# Mutating a minibinder against flagellar protein FliT

The target is the flagellar protein FliT from Gammaproteobacteria.

Target sequence: MNELNAYDDALTNNIATLQRLLMSHQYEEALACMDERLAIIAALTEFSRQKKMVSTDIATLVREQLAREQELRGQVDTFKNEIAMQLVALGRANKAKSTYHGNR

Starting minibinder sequence: MDEDELLDLDDEDDPETILESLQRMIKEDKLTVKIIELPRRVPKLKKNGDVPEEAIEELKEEFEEVKKEMQ

In silico complex, binder last:
């Protein structure tokens, strides 16, 4: 069971770190944090396949981590909306520039 | 909640269901990576001064594709 606790700790620490990095706009570190997260999930997937276990402990861990994914999605949605507004602002700046040149 | 069970649906402990949930987590995380990568491209475009309309359109298309996958 030490291995499953290690996966749980790693995923829990990972998502807490990711949320903090996104709040701080540290996107390079957040991308590295996501690479680590994908590696942890891949290892947990292989662990689950190897054991061939119907295990309440693994199911509980996965359910808890899915709930944390839902919280993360809320932050990601807010971030996505900020990017959309930046794209609109970039398009407006380019259009204003073209209109200004064409008239004067 | 344990009450979402039907006759054969109390198998969240089933190995195939666990693996499917893990695969869904991977899919969601890959979408999150695509979203986090977008702001890296926006500051670089602003540094170059003039932003080509095609580059803005490409970013909008990528953004819309990610939005569809999240729905």
């Amino acid at each position: 069971m030490n291995e499953l606790n290690a996966y749980d700790d790693a995923l829990t620490n990972n998502i807490a770190t990711l949320q903090r990095l996104l709040m701080s706009h540290q996107y390079e570190e957040a991308l590295a944090c996501m690479d680590e997260r994908l590696a942890i999930i891949a290892a947990l997937t292989e662990f689950s396949r190897q054991k061939k276990m119907v295990s309440t402990d693994i199911a509980t861990l996965v359910r808890e981590q899915l709930a944390r994914e839902q919280e993360l999605r809320g932050q990601v949605d807010t971030f996505k909306n900020e990017i959309a507004m930046q794209l609109v602002a970039l398009g407006r700046a380019n259009k204003a520039k073209s209109t200004y040149h064409g008239n004067r | 909640m344990d009450e979402d069970e039907l006759l054969d649906l109390d198998d969240e402990d089933d190995p195939e269901t666990i693996l499917e949930s893990l695969q869904r987590m991977i899919k969601e995380d890959k979408l999150t990576v695509k979203i986090i990568e977008l702001p890296r491209r926006v500051p670089k475009l602003k540094k170059n001064g003039d932003v080509p309309e095609e580059a803005i359109e490409e970013l909008k298309e990528e953004f819309e594709e990610v939005k569809k996958e999240m729905q």

Every structure here is a prediction, and every binding outcome is inferred from those structures rather than measured.

## Glu3Tyr, Pro39Ala and Val51Leu

What happens when the binder takes Glu3Tyr in helix 1, Pro39Ala in helix 2 and Val51Leu in a loop?

Result: Predicted affinity increases, and this variant becomes the parent sequence. Ala39 keeps proline's contacts with target Tyr27, Phe79 and Ile83, and may suit the helix better. Leu51 retains a backbone hydrogen bond to target Asn94 and adds nonpolar contact with Leu90, while binder residue 3 stays out of the interface. No single mutation can be credited.

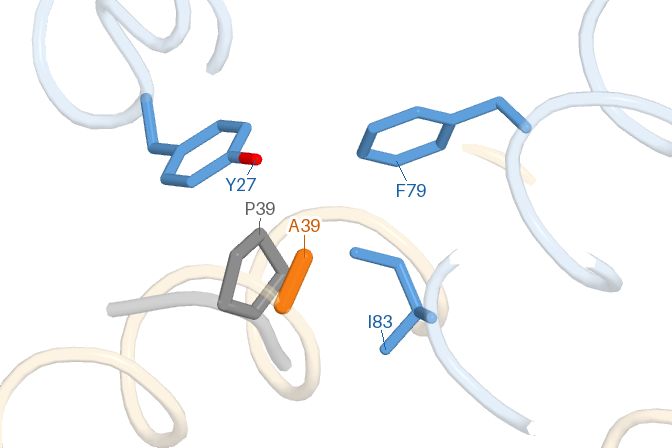
Pro39Ala beside target Tyr27, Phe79 and Ile83, with the old side chain gray, the new one orange and target residues blue. Throughout, dashed lines are the polar contacts of just the one model drawn; the description keeps to bonds found in a majority of the models.

## Ile26Asp

How does Ile26Asp, in binder helix 2, compare with the parent sequence?

Result: Computed binding is about the same, and the mutation is not kept. Isoleucine rests against target Ile41, whereas aspartate only grazes Leu38 and Ile41. Tolerance of a charge here suggests that this nonpolar contact contributes little.

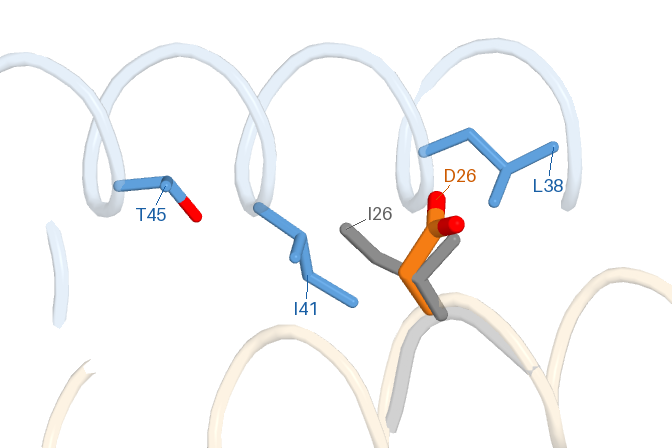
Ile26Asp near target Leu38, Ile41 and Thr45.

## Ile26Met

What does Ile26Met do at the same position?

Result: Predicted affinity holds steady, so the parent sequence stays. Methionine meets target Ile41 just as isoleucine does, again suggesting an undemanding position.

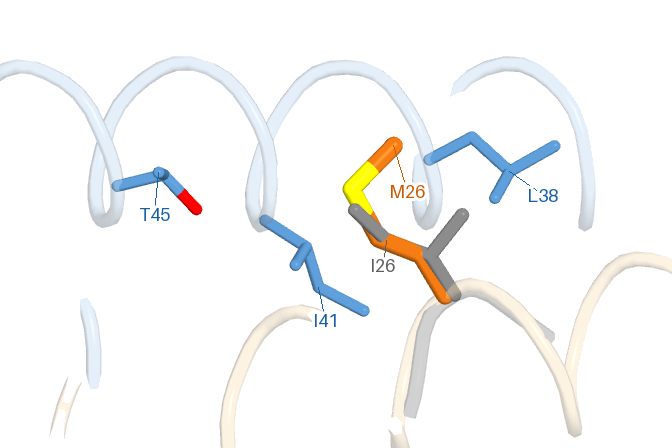
Ile26Met alongside target Leu38, Ile41 and Thr45.

## Leu22Lys, Glu28Lys, Arg40Phe and Leu51Gln

What follows from Leu22Lys, Glu28Lys and Arg40Phe in binder helix 2, together with the loop mutation Leu51Gln?

Result: The modelled interaction gets much weaker, and the variant is discarded. Binder Leu22 lies against target Leu44, Thr45 and Val62. In the variant's shifted pose, lysine pairs with target Glu69 but also approaches the positively charged Arg37. Binder residues 28 and 40 lose their salt bridges to target Arg73 and Glu28, respectively, and Gln51 lets go of target Leu90 and Asn94. Charge in a largely nonpolar site is one plausible cause among several.

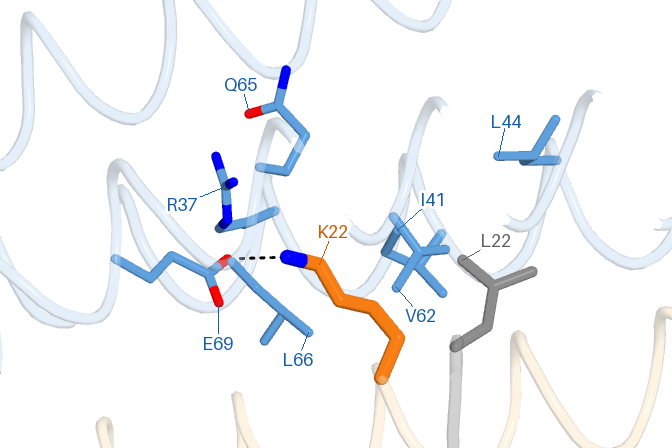
Leu22Lys among target Arg37, Ile41, Leu44, Val62 and Glu69.

## Arg24Tyr, Glu28Ala, Val42Ile and Lys60Gln

How does the binder respond to Arg24Tyr, Glu28Ala and Val42Ile in helix 2, plus Lys60Gln in helix 3?

Result: This variant outperforms the parent sequence in silico and replaces it. Tyr24 keeps arginine's contact with target Leu66 and adds hydrogen bonds to Gln70 and Arg73. Ala28 gives up the salt bridge to target Arg73, but also removes an acid from beside Glu69. Binder residues 42 and 60 both still touch target Leu87. New hydrogen bonds and reduced repulsion could each contribute.

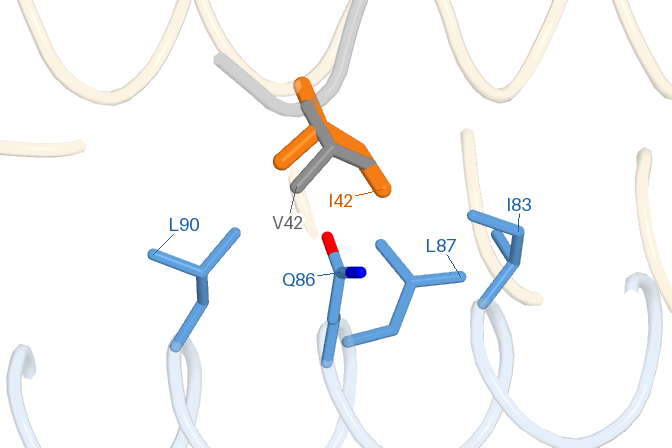
Val42Ile with target Ile83, Gln86, Leu87 and Leu90.

## Asp29Ser and Leu38Ile

What is the effect of pairing Asp29Ser with Leu38Ile in binder helix 2?

Result: Computed binding goes up, and both mutations are carried forward. Asp29 forms a salt bridge with target Arg37, but also sits near the acidic Glu69 and the nonpolar Met34 and Leu38. Serine retains only the target Leu38 contact, so shedding the charge may be worth more than the bridge. Binder Ile38 newly brushes target Ile83 and Leu87 and may also help.

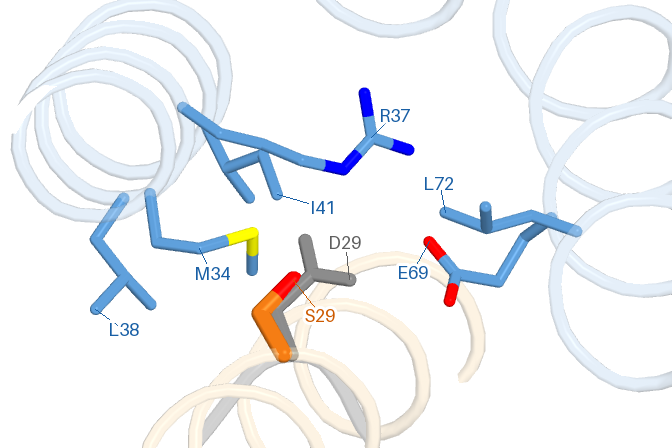
Asp29Ser amid target Met34, Arg37, Leu38 and Glu69.

## Ile36Ser and Glu53Asp

How does the binder fare with Ile36Ser in helix 2 and Glu53Asp in helix 3?

Result: Predicted affinity decreases, so neither mutation is kept. Ile36 nestles among target Leu22, Tyr27, Ala30 and Leu31, of which the small, polar serine reaches only Leu31. Asp53 gains a hydrogen bond to target Asn94, which apparently cannot make up for the underfilled hydrophobic pocket.

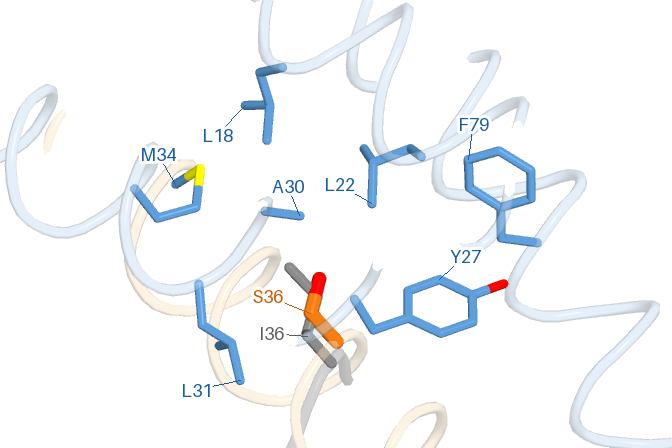
Ile36Ser facing target Leu22, Tyr27, Ala30 and Leu31.

## Arg40Lys

What does Arg40Lys change in binder helix 2?

Result: The modelled interaction is essentially unchanged, and arginine stays. Lysine preserves both the salt bridge to target Glu28 and the contacts with Tyr27 and Leu31, so either long, positive side chain seems to serve.

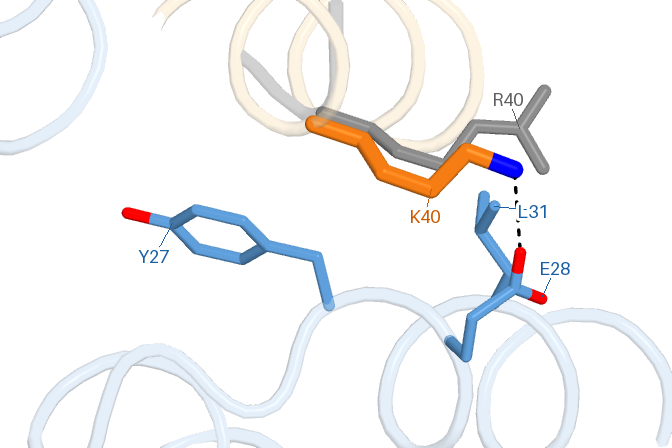
Arg40Lys next to target Tyr27, Glu28 and Leu31.

## Ile18Val

What comes of Ile18Val, near the start of binder helix 2?

Result: The variant performs on a par with the parent sequence in silico and is not adopted. Valine is one carbon smaller but still reaches target Ala59 and Val62, which probably explains the tolerance.

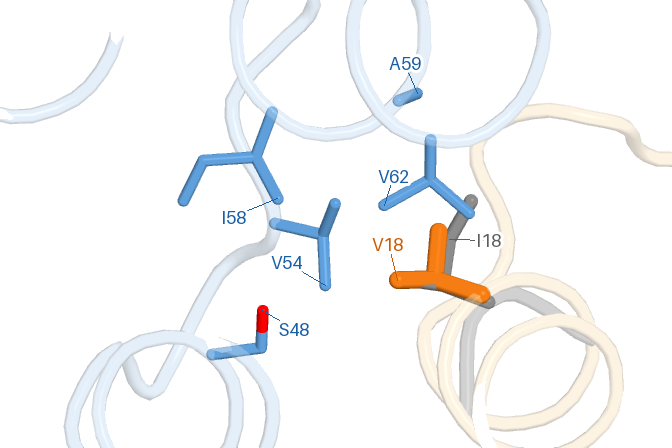
Ile18Val near target Val54, Ile58, Ala59 and Val62.

## Glu12Asp, Ile36Glu, Glu37Gln and Gln60Lys

What happens when the binder combines Glu12Asp in a loop, Ile36Glu and Glu37Gln in helix 2, and Gln60Lys in helix 3?

Result: Computed binding goes down sharply, and the parent sequence is retained. The binder shifts, with Glu36 hydrogen bonding to target Tyr27 but losing the rest of isoleucine's pocket and nearing the like-charged Glu82. Residue 37 moves from target Leu31 to Tyr27, Asp12 lacks the earlier salt bridge to target Arg63, and Lys60 makes no lasting contact. An acid at the hydrophobic position 36 is a likely cause, though it is not tested alone.

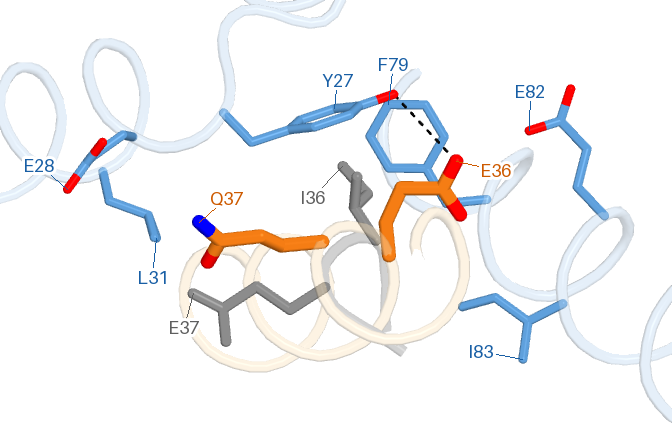
Ile36Glu and Glu37Gln near target Tyr27, Leu31, Phe79 and Glu82, with the old binder laid onto the new pose.

## Tyr24Phe and Ile38Glu

How do Tyr24Phe and Ile38Glu, both in binder helix 2, affect the design?

Result: The pair is predicted to diminish binding greatly and is dropped. Phe24 loses tyrosine's contact with target Leu66, and Glu38 loses isoleucine's light touch on target Ile83 and Leu87. These small losses do not readily explain so large an effect. The missing hydroxyl, the new charge or both could be responsible.

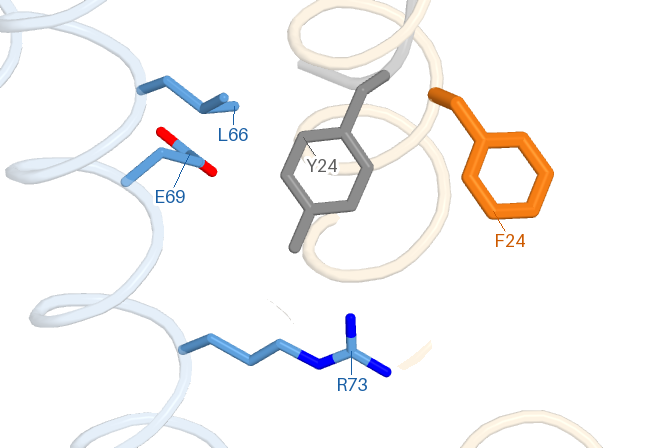
Tyr24Phe beside target Leu66, Glu69 and Arg73.

## Ile26Asn, Ile36Asn, Arg40Lys and Lys46Val

What do Ile26Asn, Ile36Asn, Arg40Lys and Lys46Val do together along binder helix 2?

Result: The variant underperforms in silico by a wide margin and is set aside. Asn36 hydrogen bonds to the backbone of target Tyr27 but no longer reaches Leu22 or Ala30. Asn26 has only glancing contact with target Leu38 and Ile41, as does Val46 with target Leu90, while Lys40 keeps the salt bridge. Since Arg40Lys alone is neutral and position 26 tolerates aspartate in an earlier parent sequence, suspicion falls mainly on Ile36Asn, although Lys46Val may contribute.

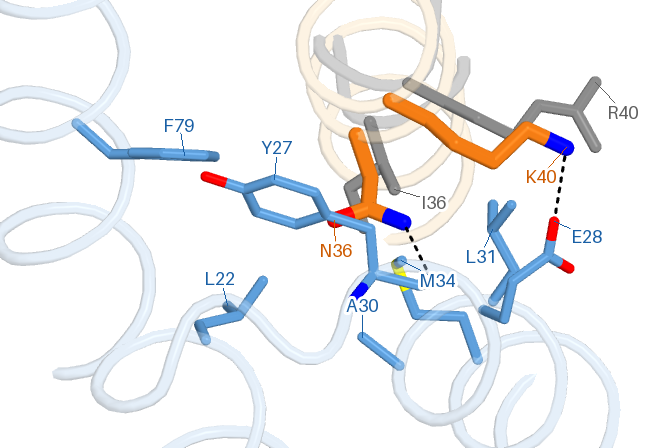
Ile36Asn and Arg40Lys with target Leu22, Tyr27, Glu28, Ala30 and Leu31.

## Pro43Ala

What is the effect of Pro43Ala, late in binder helix 2?

Result: The mutation is predicted to boost binding and joins the parent sequence. Proline has no stable target contact, whereas alanine settles against target Tyr27. Elsewhere, binder Lys46 gains a hydrogen bond to target Gln86, and binder Gln60 leans on target Leu87. Alanine restores the backbone NH that proline lacks, so a more regular helix may underlie these gains.

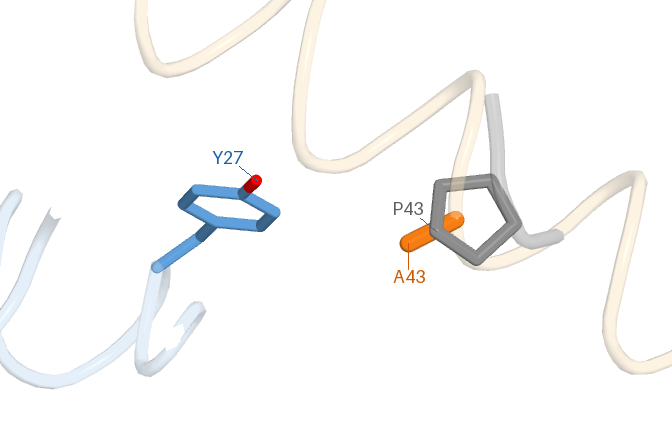
Pro43Ala next to target Tyr27.

## Glu37Lys, Leu45Ile and Lys46Glu

How does a variant with Glu37Lys, Leu45Ile and Lys46Glu in binder helix 2 compare?

Result: Predicted affinity hardly moves, and the parent sequence stands. Residue 37 touches target Leu31 with either charge. Glu46 loses the hydrogen bond to target Gln86 and most of its contact with Leu90, while binder Ile45 picks up that leucine. The gains and losses may cancel.

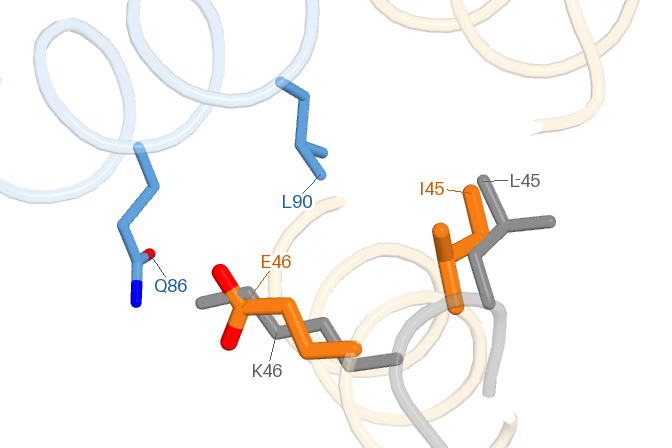
Lys46Glu and Leu45Ile near target Gln86 and Leu90.

## Glu5Lys

What does the charge reversal Glu5Lys do in binder helix 1?

Result: Computed binding stays level, and the mutation is not retained. Neither side chain makes a persistent contact with the target, consistent with a position outside the interface.

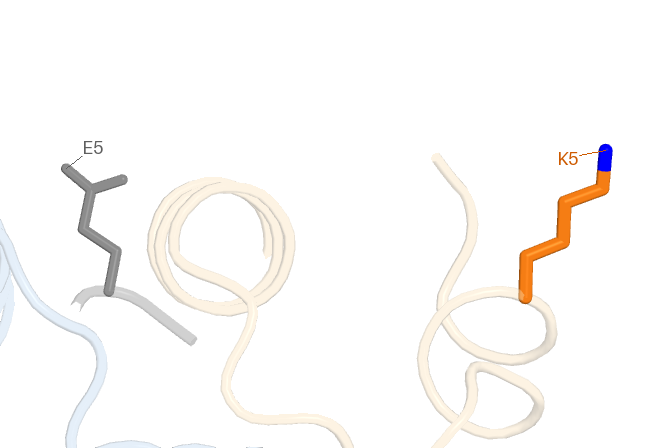
Glu5Lys, with the old binder laid onto the new pose and no target residue close enough to draw.

## Asp13Lys, Ile36Tyr, Ala39Phe and Ile42Leu

What follows when the binder's loop mutation Asp13Lys accompanies Ile36Tyr, Ala39Phe and Ile42Leu in helix 2?

Result: The modelled interaction gets far weaker, and the variant is rejected. Lys13 loses aspartate's salt bridge to target Arg63. Tyr36 trades target Tyr27 and Ala30 for Leu18, Met34 and Phe79, while Phe39 additionally meets target Glu82. Leu42 touches target Gln86 in place of Leu87 and Leu90. The bulky rings may crowd the interface, but their effect cannot be separated from the other changes.

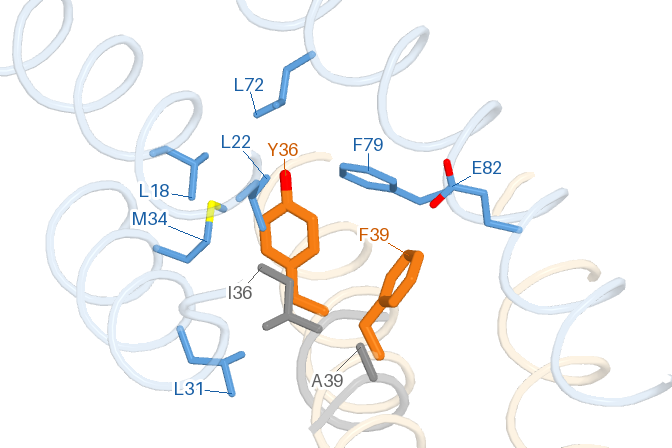
Ile36Tyr and Ala39Phe among target Leu18, Leu22, Leu31, Met34, Phe79 and Glu82.

## The final design

The best design is the parent sequence established by Pro43Ala, and it far outperforms the starting binder in silico. It carries Glu3Tyr, Arg24Tyr, Glu28Ala, Asp29Ser, Leu38Ile, Pro39Ala, Val42Ile, Pro43Ala, Val51Leu and Lys60Gln.

Final sequence: MDYDELLDLDDEDDPETILESLQYMIKASKLTVKIIEIARRIAKLKKNGDLPEEAIEELQEEFEEVKKEMQ

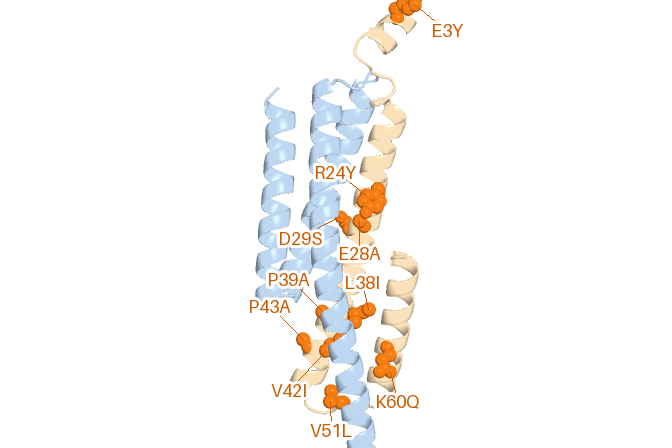
The whole final complex, with the target pale blue, the binder pale orange and side chains that differ from the start shown as orange spheres.

## What FliT wants from a binder

The predictions favor a long helix with a mostly nonpolar face. The strongest pattern is at binder position 36, where isoleucine fits among target Leu22, Tyr27, Ala30 and Leu31. Variants with serine, asparagine, glutamate or tyrosine there all underperform in silico, though each has other mutations too. Binder Leu22 and either isoleucine or valine at 18 cover the patch around target Val62. Binder Ile42, Leu51, Leu59 and Phe63 cover the stretch around target Leu87 and Leu90.

Near target Tyr27, the models favor alanine over proline at binder position 43 and possibly at 39. They also favor small, uncharged residues at binder positions 28 and 29, tyrosine at 24 and isoleucine at 38, all on the evidence of combined mutations. The charge pairs in the best model place a base at 40 opposite target Glu28, where arginine or lysine serves, and an acid in the loop at 13 opposite target Arg63. Binder positions 5 and 26 tolerate the substitutions tried.

The predictions argue against charge at binder positions 22, 36 and 38, large rings at 36 and 39, and giving up nonpolar packing at 36 for a new hydrogen bond.